The surface this binder covers is a mostly helical face of an Hpt domain-containing protein from Neorhodopirellula lusitana. Methionines, leucines and a valine make a hydrophobic patch there, accompanied by aspartates and several basic and polar residues.

Here is the target: MTDEMVQRFSVALARLAGDEDLLIAMATMVTDDAPEVIVRLEQQLEQTEMEEAAASAHKLKGMLSTFETDSPVAELEEVVHAARGGNSRQASESFQACRAPIHELLREIAALKN

And here is the starting minibinder, 75 residues long: SSRLVRKLLKYLERIGEERLEEISEEDVEFAVRFIIRYLPPEELERVEEVVEKYEDIGEVFIELIKILEEYARSQ

Backbone model:
């Protein structure tokens, strides 16, 4: 890992007792699986499948929480809450607000594998 | 690899010692995903049984630790 990566993920690394190998294993799992979850979430939001969307957003939040607990990951809770409440407009708007930052976070996580 | 499993086990045990009553669904889901990816497929059936049998998130978490402990010990 580069010095820049260590600084970016210093909190996540500390939660793992400094274990870089474990962090990289987690990065591998997340980068392999998260893109499919995002596609599924987007489809569920588009099709107004709110129970399914809540589950997908919750899963995505859980996957990313190893690496980041604040923004943009924290905003997925807003998506979960809106979807559980059946508010399809709010659920979609909340996800659109955090979508790009989530993809940026995934690119940063993917860099750990290099 | 058994090395990553032992590292994961040490991490999960530390979480259980420090904040068992605050264990979240995310903690459990992380453990499940790790087991599915790095342990043999027969452990998946055992994971499914644990998740279906126990309603308390802390109990599920403890049982997942046991699955990892037993696997690490057998290696």
């Amino acid at each position: 890992m580069t010095d820049e990566m260590v600084q970016r993920f210093s909190v996540a690394l500390a939660r793992l007792a400094g274990d870089e190998d474990l962090l990289i294993a987690m990065a591998t799992m997340v980068t392999d699986d998260a893109p499919e979850v995002i596609v599924r979430l987007e489809q569920q939001l588009e099709q107004t499948e709110m129970e399914e969307a809540a589950a997908s957003a919750h899963k995505l939040k859980g996957m990313l929480s190893t690496f980041e607990t604040d923004s943009p990951v924290a905003e997925l809770e807003e998506v979960v809450h809106a979807a559980r409440g059946g508010n399809s407009r709010q659920a979609s708007e909340s996800f659109q607000a955090c979508r790009a930052p989530i993809h940026e976070l995934l690119r940063e996580i993917a860099a750990l594998k290099n | 690899s058994s090395r990553l499993v032992r590292k994961l086990l040490k991490y999960l045990e530390r979480i259980g010692e420090e904040r068992l009553e605050e264990i979240s669904e995310e903690d459990v889901e992380f453990a499940v995903r790790f087991i599915i990816r790095y342990l043999p497929p027969e452990e998946l059936e055992r994971v499914e049984e644990v998740v279906e049998k126990y309603e308390d998130i802390g109990e599920v978490f403890i049982e997942l630790i046991k699955i990892l402990e037993e696997y690490a010990r057998s290696q």

At the start, the binder's first helix lay against target L16, L22 and A25, while its second covered target M26, M29 and G62. All the structures and changes in binding we will discuss were computed, not measured. Each variant was built from the best design so far, which we will call the reference.

## Variant 1: E26D/Y38L

The E26D/Y38L variant was predicted to be a stronger binder than the starting design. Both mutations lay in helix 2. Binder E26 had touched target G62, whereas D26 had no steady partner, and L38 kept the tyrosine's contact with target M29 but not A25. Elsewhere, binder E29 gained a hydrogen bond to target H58, and binder R33 and F34 reached target G62 and M26, respectively. The helix may have settled more closely, though we cannot credit either mutation alone. Both were carried forward.

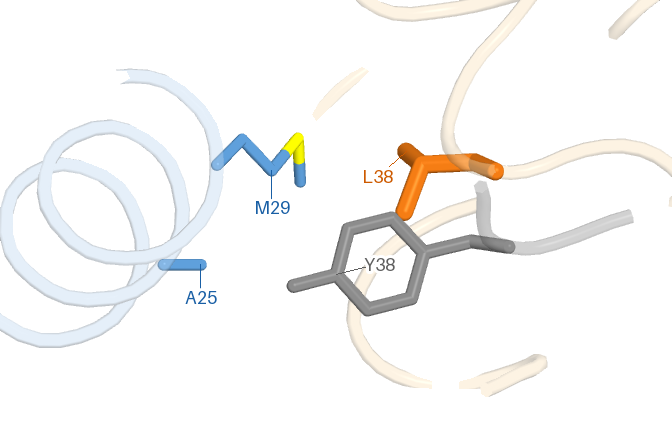
Y38L is shown beside target A25 and M29, with the old side chain gray, the new one orange and target residues blue. Here and below, any dashes link polar atoms that lie close in one sampled model; some don't hold up in repeat predictions, and the text doesn't count them.

## Variant 2: L8I/R14F

It seemed that L8I/R14F left predicted affinity far lower. In helix 1, binder L8 had grazed target L22 and M26, and R14 had hydrogen-bonded to the backbone of target R15. A phenylalanine side chain cannot make that bond, but the variant could not be placed reliably, so the cause stayed uncertain.

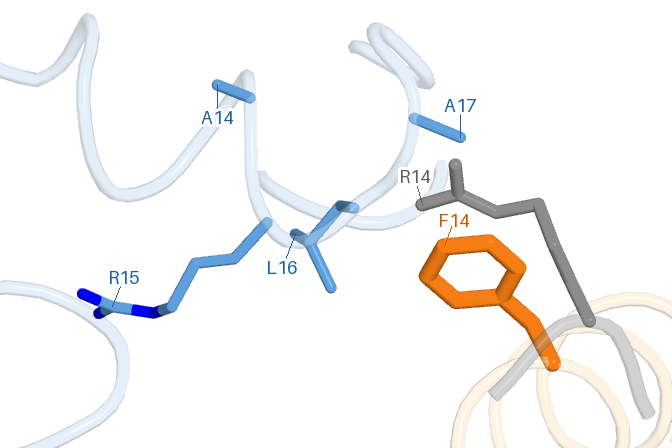
R14F is shown with target A14, R15, L16 and A17.

## Variant 3: R37K

Modelled binding under R37K was impaired. Binder R37, in helix 2, had rested against target M29 and D33 and formed salt bridges with D32 and D33. The lysine variant gave no trustworthy arrangement. Since lysine keeps the charge, we might infer that arginine's broad guanidinium group mattered for spanning the neighbouring aspartates.

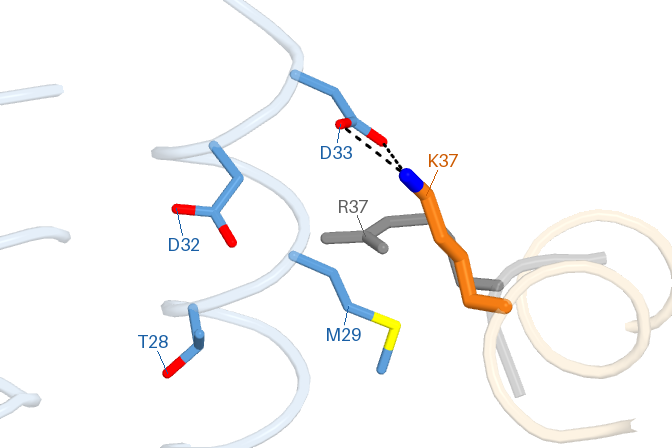
R37K is shown with target T28, M29, D32 and D33.

## Variant 4: R37L

With R37L in place, the target was predicted to be engaged far worse than by the reference. Again, the binder's placement was uncertain. Leucine offers hydrophobic surface but no charge for target D32 and D33, which may explain why it cost more than lysine.

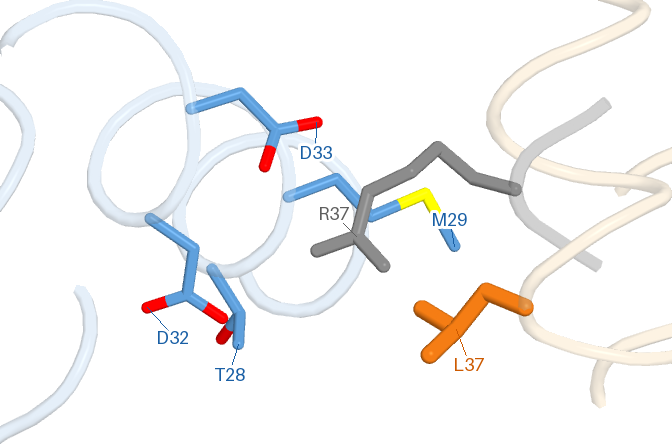
R37L appears beside target T28, M29, D32 and D33.

## Variant 5: E29D

The E29D variant was computed to be a weaker binder than the reference. Binder E29, in helix 2, had leaned on target H58 and hydrogen-bonded to it. Aspartate, one methylene shorter, scarcely reached that ring. Lost reach was the likely cost, and a regained salt bridge between binder K7 and target D21 did not make up for it.

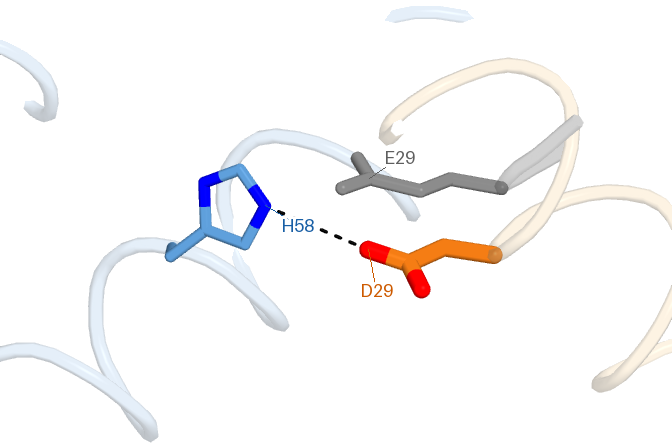
E29D is shown next to target H58.

## Variant 6: Y11H

Y11H appeared to leave predicted affinity far higher. In helix 1, binder Y11 had contacted target R15 and L16 and hydrogen-bonded to the R15 backbone. Histidine kept only the L16 contact, while binder K7 gained packing against target L22. A smaller ring may have fitted better, but the contacts hardly explain so large a gain. This became the reference.

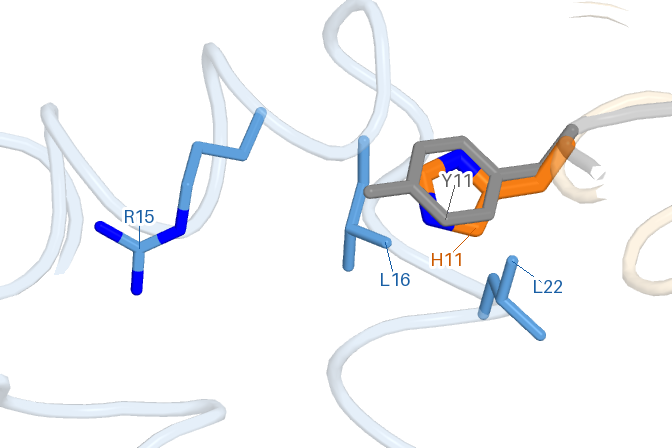
Y11H is shown among target R15, L16 and L22.

## Variant 7: R33F/R73E

Predicted binding under R33F/R73E was greatly impaired. In helix 2, binder R33 had lain against target G62 and M63, whereas F33 met target M29, V30, D33 and M63. Binder position 73, in helix 4, made no lasting contact either way. The hydrogen bond to target H58 passed from binder E29 to D26, and binder E25 reached target H58 and R84. Broader hydrophobic contact was evidently not enough here, and the two mutations' effects could not be separated.

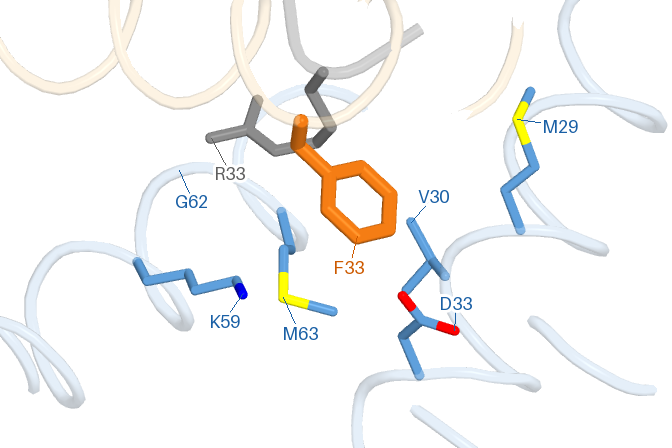
R33F is shown with target M29, V30, D33, K59, G62 and M63.

## Variant 8: L8F/E29D

With L8F/E29D in place, modelled engagement was far worse than with the reference, and no dependable complex emerged. E29D had already been unfavourable alone. Binder L8 had only brushed target L22 and M26, and a bulky ring there may have disturbed the seating of helix 1, though we cannot isolate that effect.

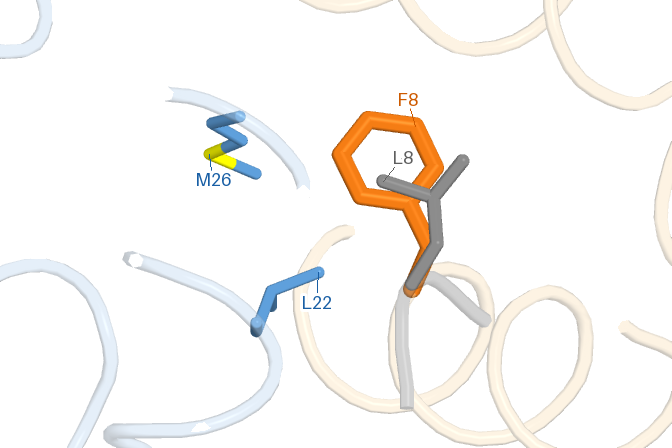
L8F is shown beside target L22 and M26.

## Variant 9: R14Q/R33F

The R14Q/R33F variant was predicted to be a far weaker binder than the reference. Binder R14 had lightly touched target R15, L16 and A17, and glutamine lost those contacts. Binder F33 again reached the patch around target V30, and the hydrogen bond to target H58 again moved from binder E29 to D26. The repetition suggested that F33 suited this background poorly, although it was not tested alone.

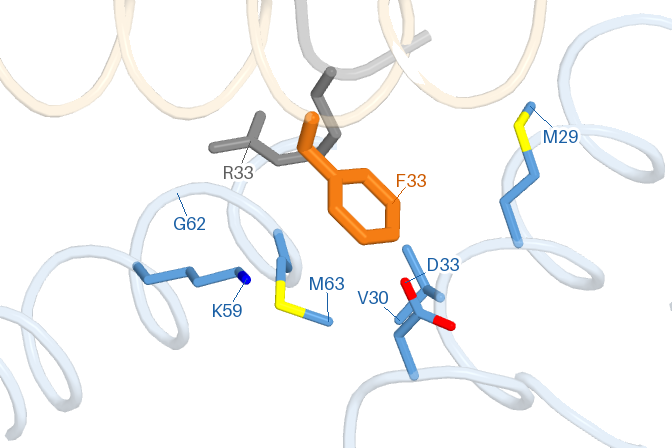
R33F appears among target M29, V30, D33, K59, G62 and M63.

## Variant 10: F30Y/R33A

It seemed that F30Y/R33A left computed affinity lower. In helix 2, binder Y30 retained the phenylalanine's packing against target M26 and added a hydrogen bond to target T66. Binder A33 lost target G62 and only skimmed M63, and the contacts around target H58 shifted as in the previous variant. Lost packing may have outweighed the new bond.

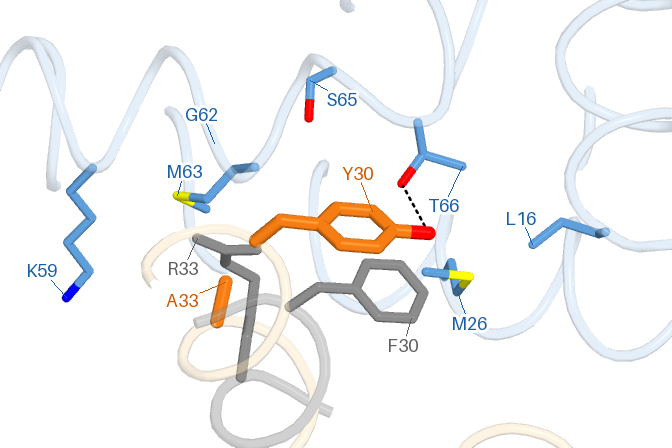
F30Y and R33A are shown with target residues including M26, G62, M63 and T66.

## Variant 11: F30N/R33F

Predicted binding under F30N/R33F was improved. Binder N30 gave up packing against target M26 and hydrogen-bonded to target T66 and the G62 backbone. Binder F33 covered target M29, V30, D33 and M63. Binder E25 and D26 formed salt bridges with target R84 and K61, respectively, while binder E29 lost its hydrogen bond to target H58.

Recall that F33 had fared badly alongside F30. These positions are about a helical turn apart, so a small polar neighbour may have let the ring settle. Both mutations entered the reference.

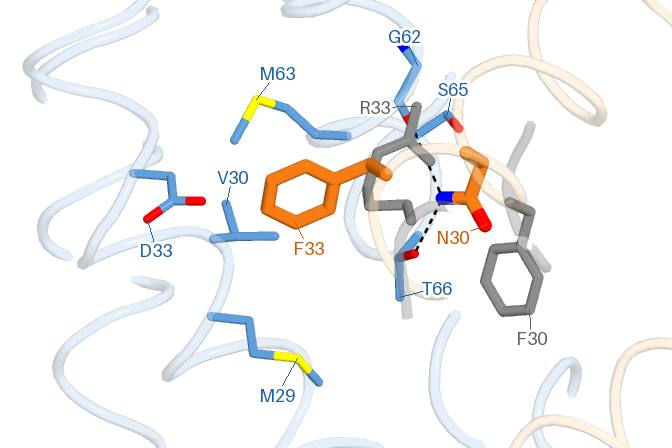
F30N and R33F are shown with target residues including M29, V30, G62, M63 and T66.

## Variant 12: K7I/E25V

With K7I/E25V in place, the target was predicted to be engaged far worse. In helix 1, binder I7 still touched target L22 but lost the lysine's salt bridge to D19. In helix 2, binder V25 still touched target H58 but lost the glutamate's bridge to R84. Binder R14 also lost its hydrogen bond to the target R15 backbone. Removing complementary charges was a plausible cause.

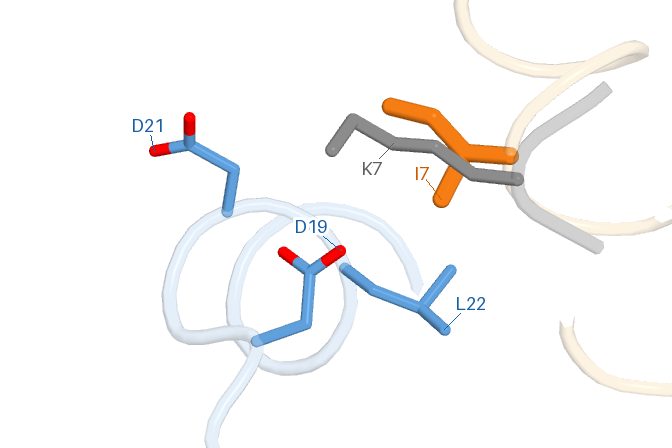
K7I is shown with target D19, D21 and L22.

## Variant 13: K7R/E29R

The K7R/E29R variant was about the same as the reference in predicted binding. Binder R7 kept the salt bridge to target D19, added one to D21 and lost contact with L22. Binder R29 rested against target H58, as the glutamate had. Both changes seemed tolerable, though opposing effects could have cancelled, and neither was kept.

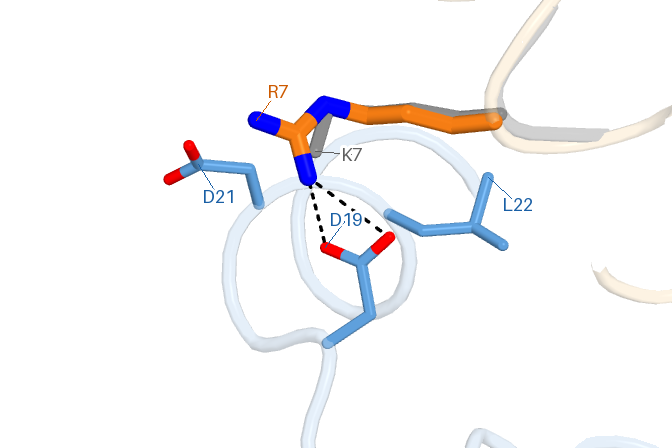
K7R appears beside target D19, D21 and L22.

## Variant 14: N30S/F33A

N30S/F33A appeared to leave modelled affinity lower. Binder S30 kept the hydrogen bond to target T66 but not the one to the G62 backbone. Binder A33 retained only a glancing contact with target M63. Both smaller side chains gave up interactions, and either loss could have contributed.

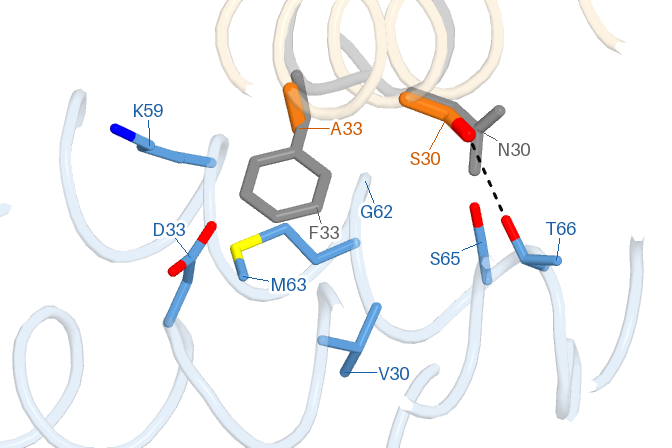
N30S and F33A are shown with target residues including V30, G62, M63 and T66.

## Variant 15: K7Y/R37N

Computed binding under K7Y/R37N was impaired, and the binder sat differently. Binder Y7 lay against target L22, A25 and M29, while N37 hydrogen-bonded to target S65. The original salt bridges to target D19, D32 and D33 were gone, suggesting that they had helped orient the helices.

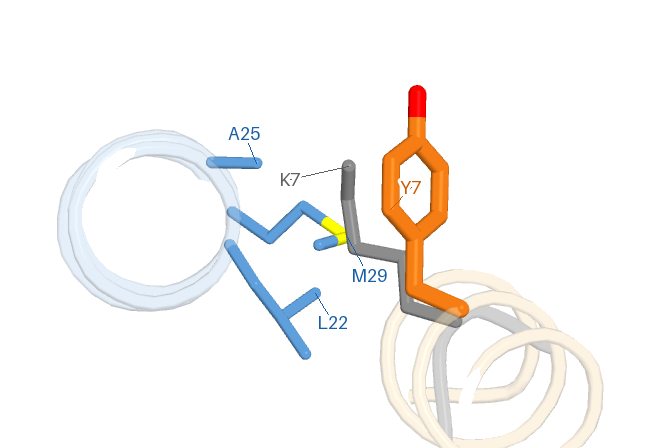
K7Y is shown with target L22, A25 and M29, the old binder laid onto the new pose.

## Variant 16: L4A/D26R

With L4A/D26R in place, predicted engagement was far worse, and again the binder moved. In helix 1, binder A4 still contacted target A25, as leucine had. Binder R26 found no stable partner where aspartate had paired with target K61. Charge repulsion may have contributed, as may the smaller side chain at position 4.

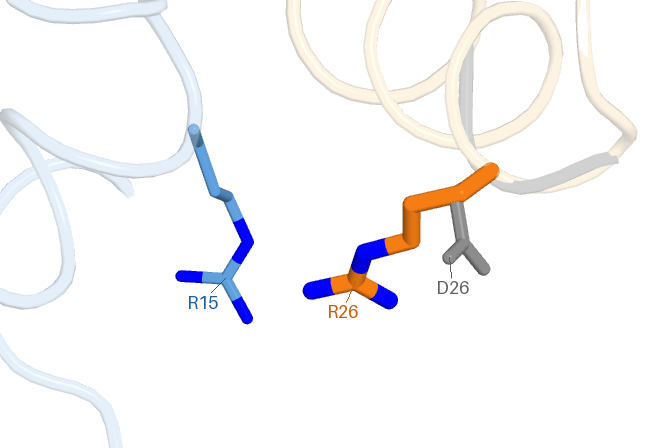
D26R is shown with target R15, the old binder superimposed on the new pose.

## What the predictions favour

The best design was variant 11, carrying Y11H/E26D/F30N/R33F/Y38L, and it was predicted to bind far better than the start.

Here is its sequence: SSRLVRKLLKHLERIGEERLEEISEDDVENAVFFIIRLLPPEELERVEEVVEKYEDIGEVFIELIKILEEYARSQ

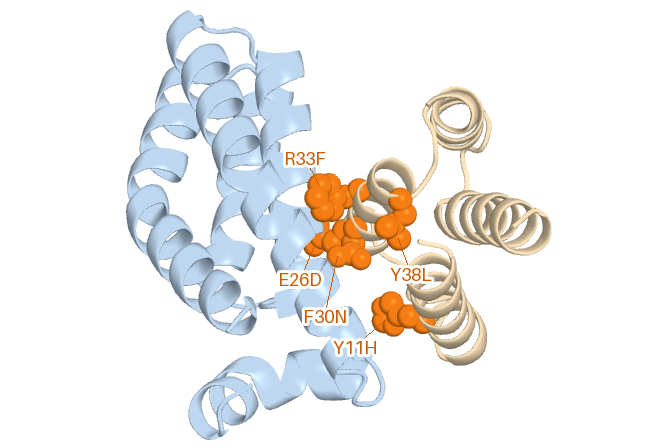
The final complex is shown with the target pale blue, the binder pale orange and side chains that differ from the start as orange spheres.

The predictions favoured a hydrophobic centre, with binder F33, F34 and L38 gathered around target M29. Phenylalanine at 33 was favoured only alongside asparagine at 30, which bonded to target G62 and T66. On helix 1, histidine at 11, against target L16 and L22, gave the one gain traceable to a single mutation.

Around that centre, they favoured complementary charges: binder arginine at 37 for target D32 and D33, lysine or perhaps arginine at 7 for target D19, and acids at 25 and 26 for target R84 and K61. A long side chain at binder 29 seemed to suit target H58. The clearest things to avoid were replacing binder R37 and shortening E29. Paired mutations also argued, less directly, against replacing binder L8, trimming position 33 to alanine, or removing or reversing the charges at 7, 25 and 26.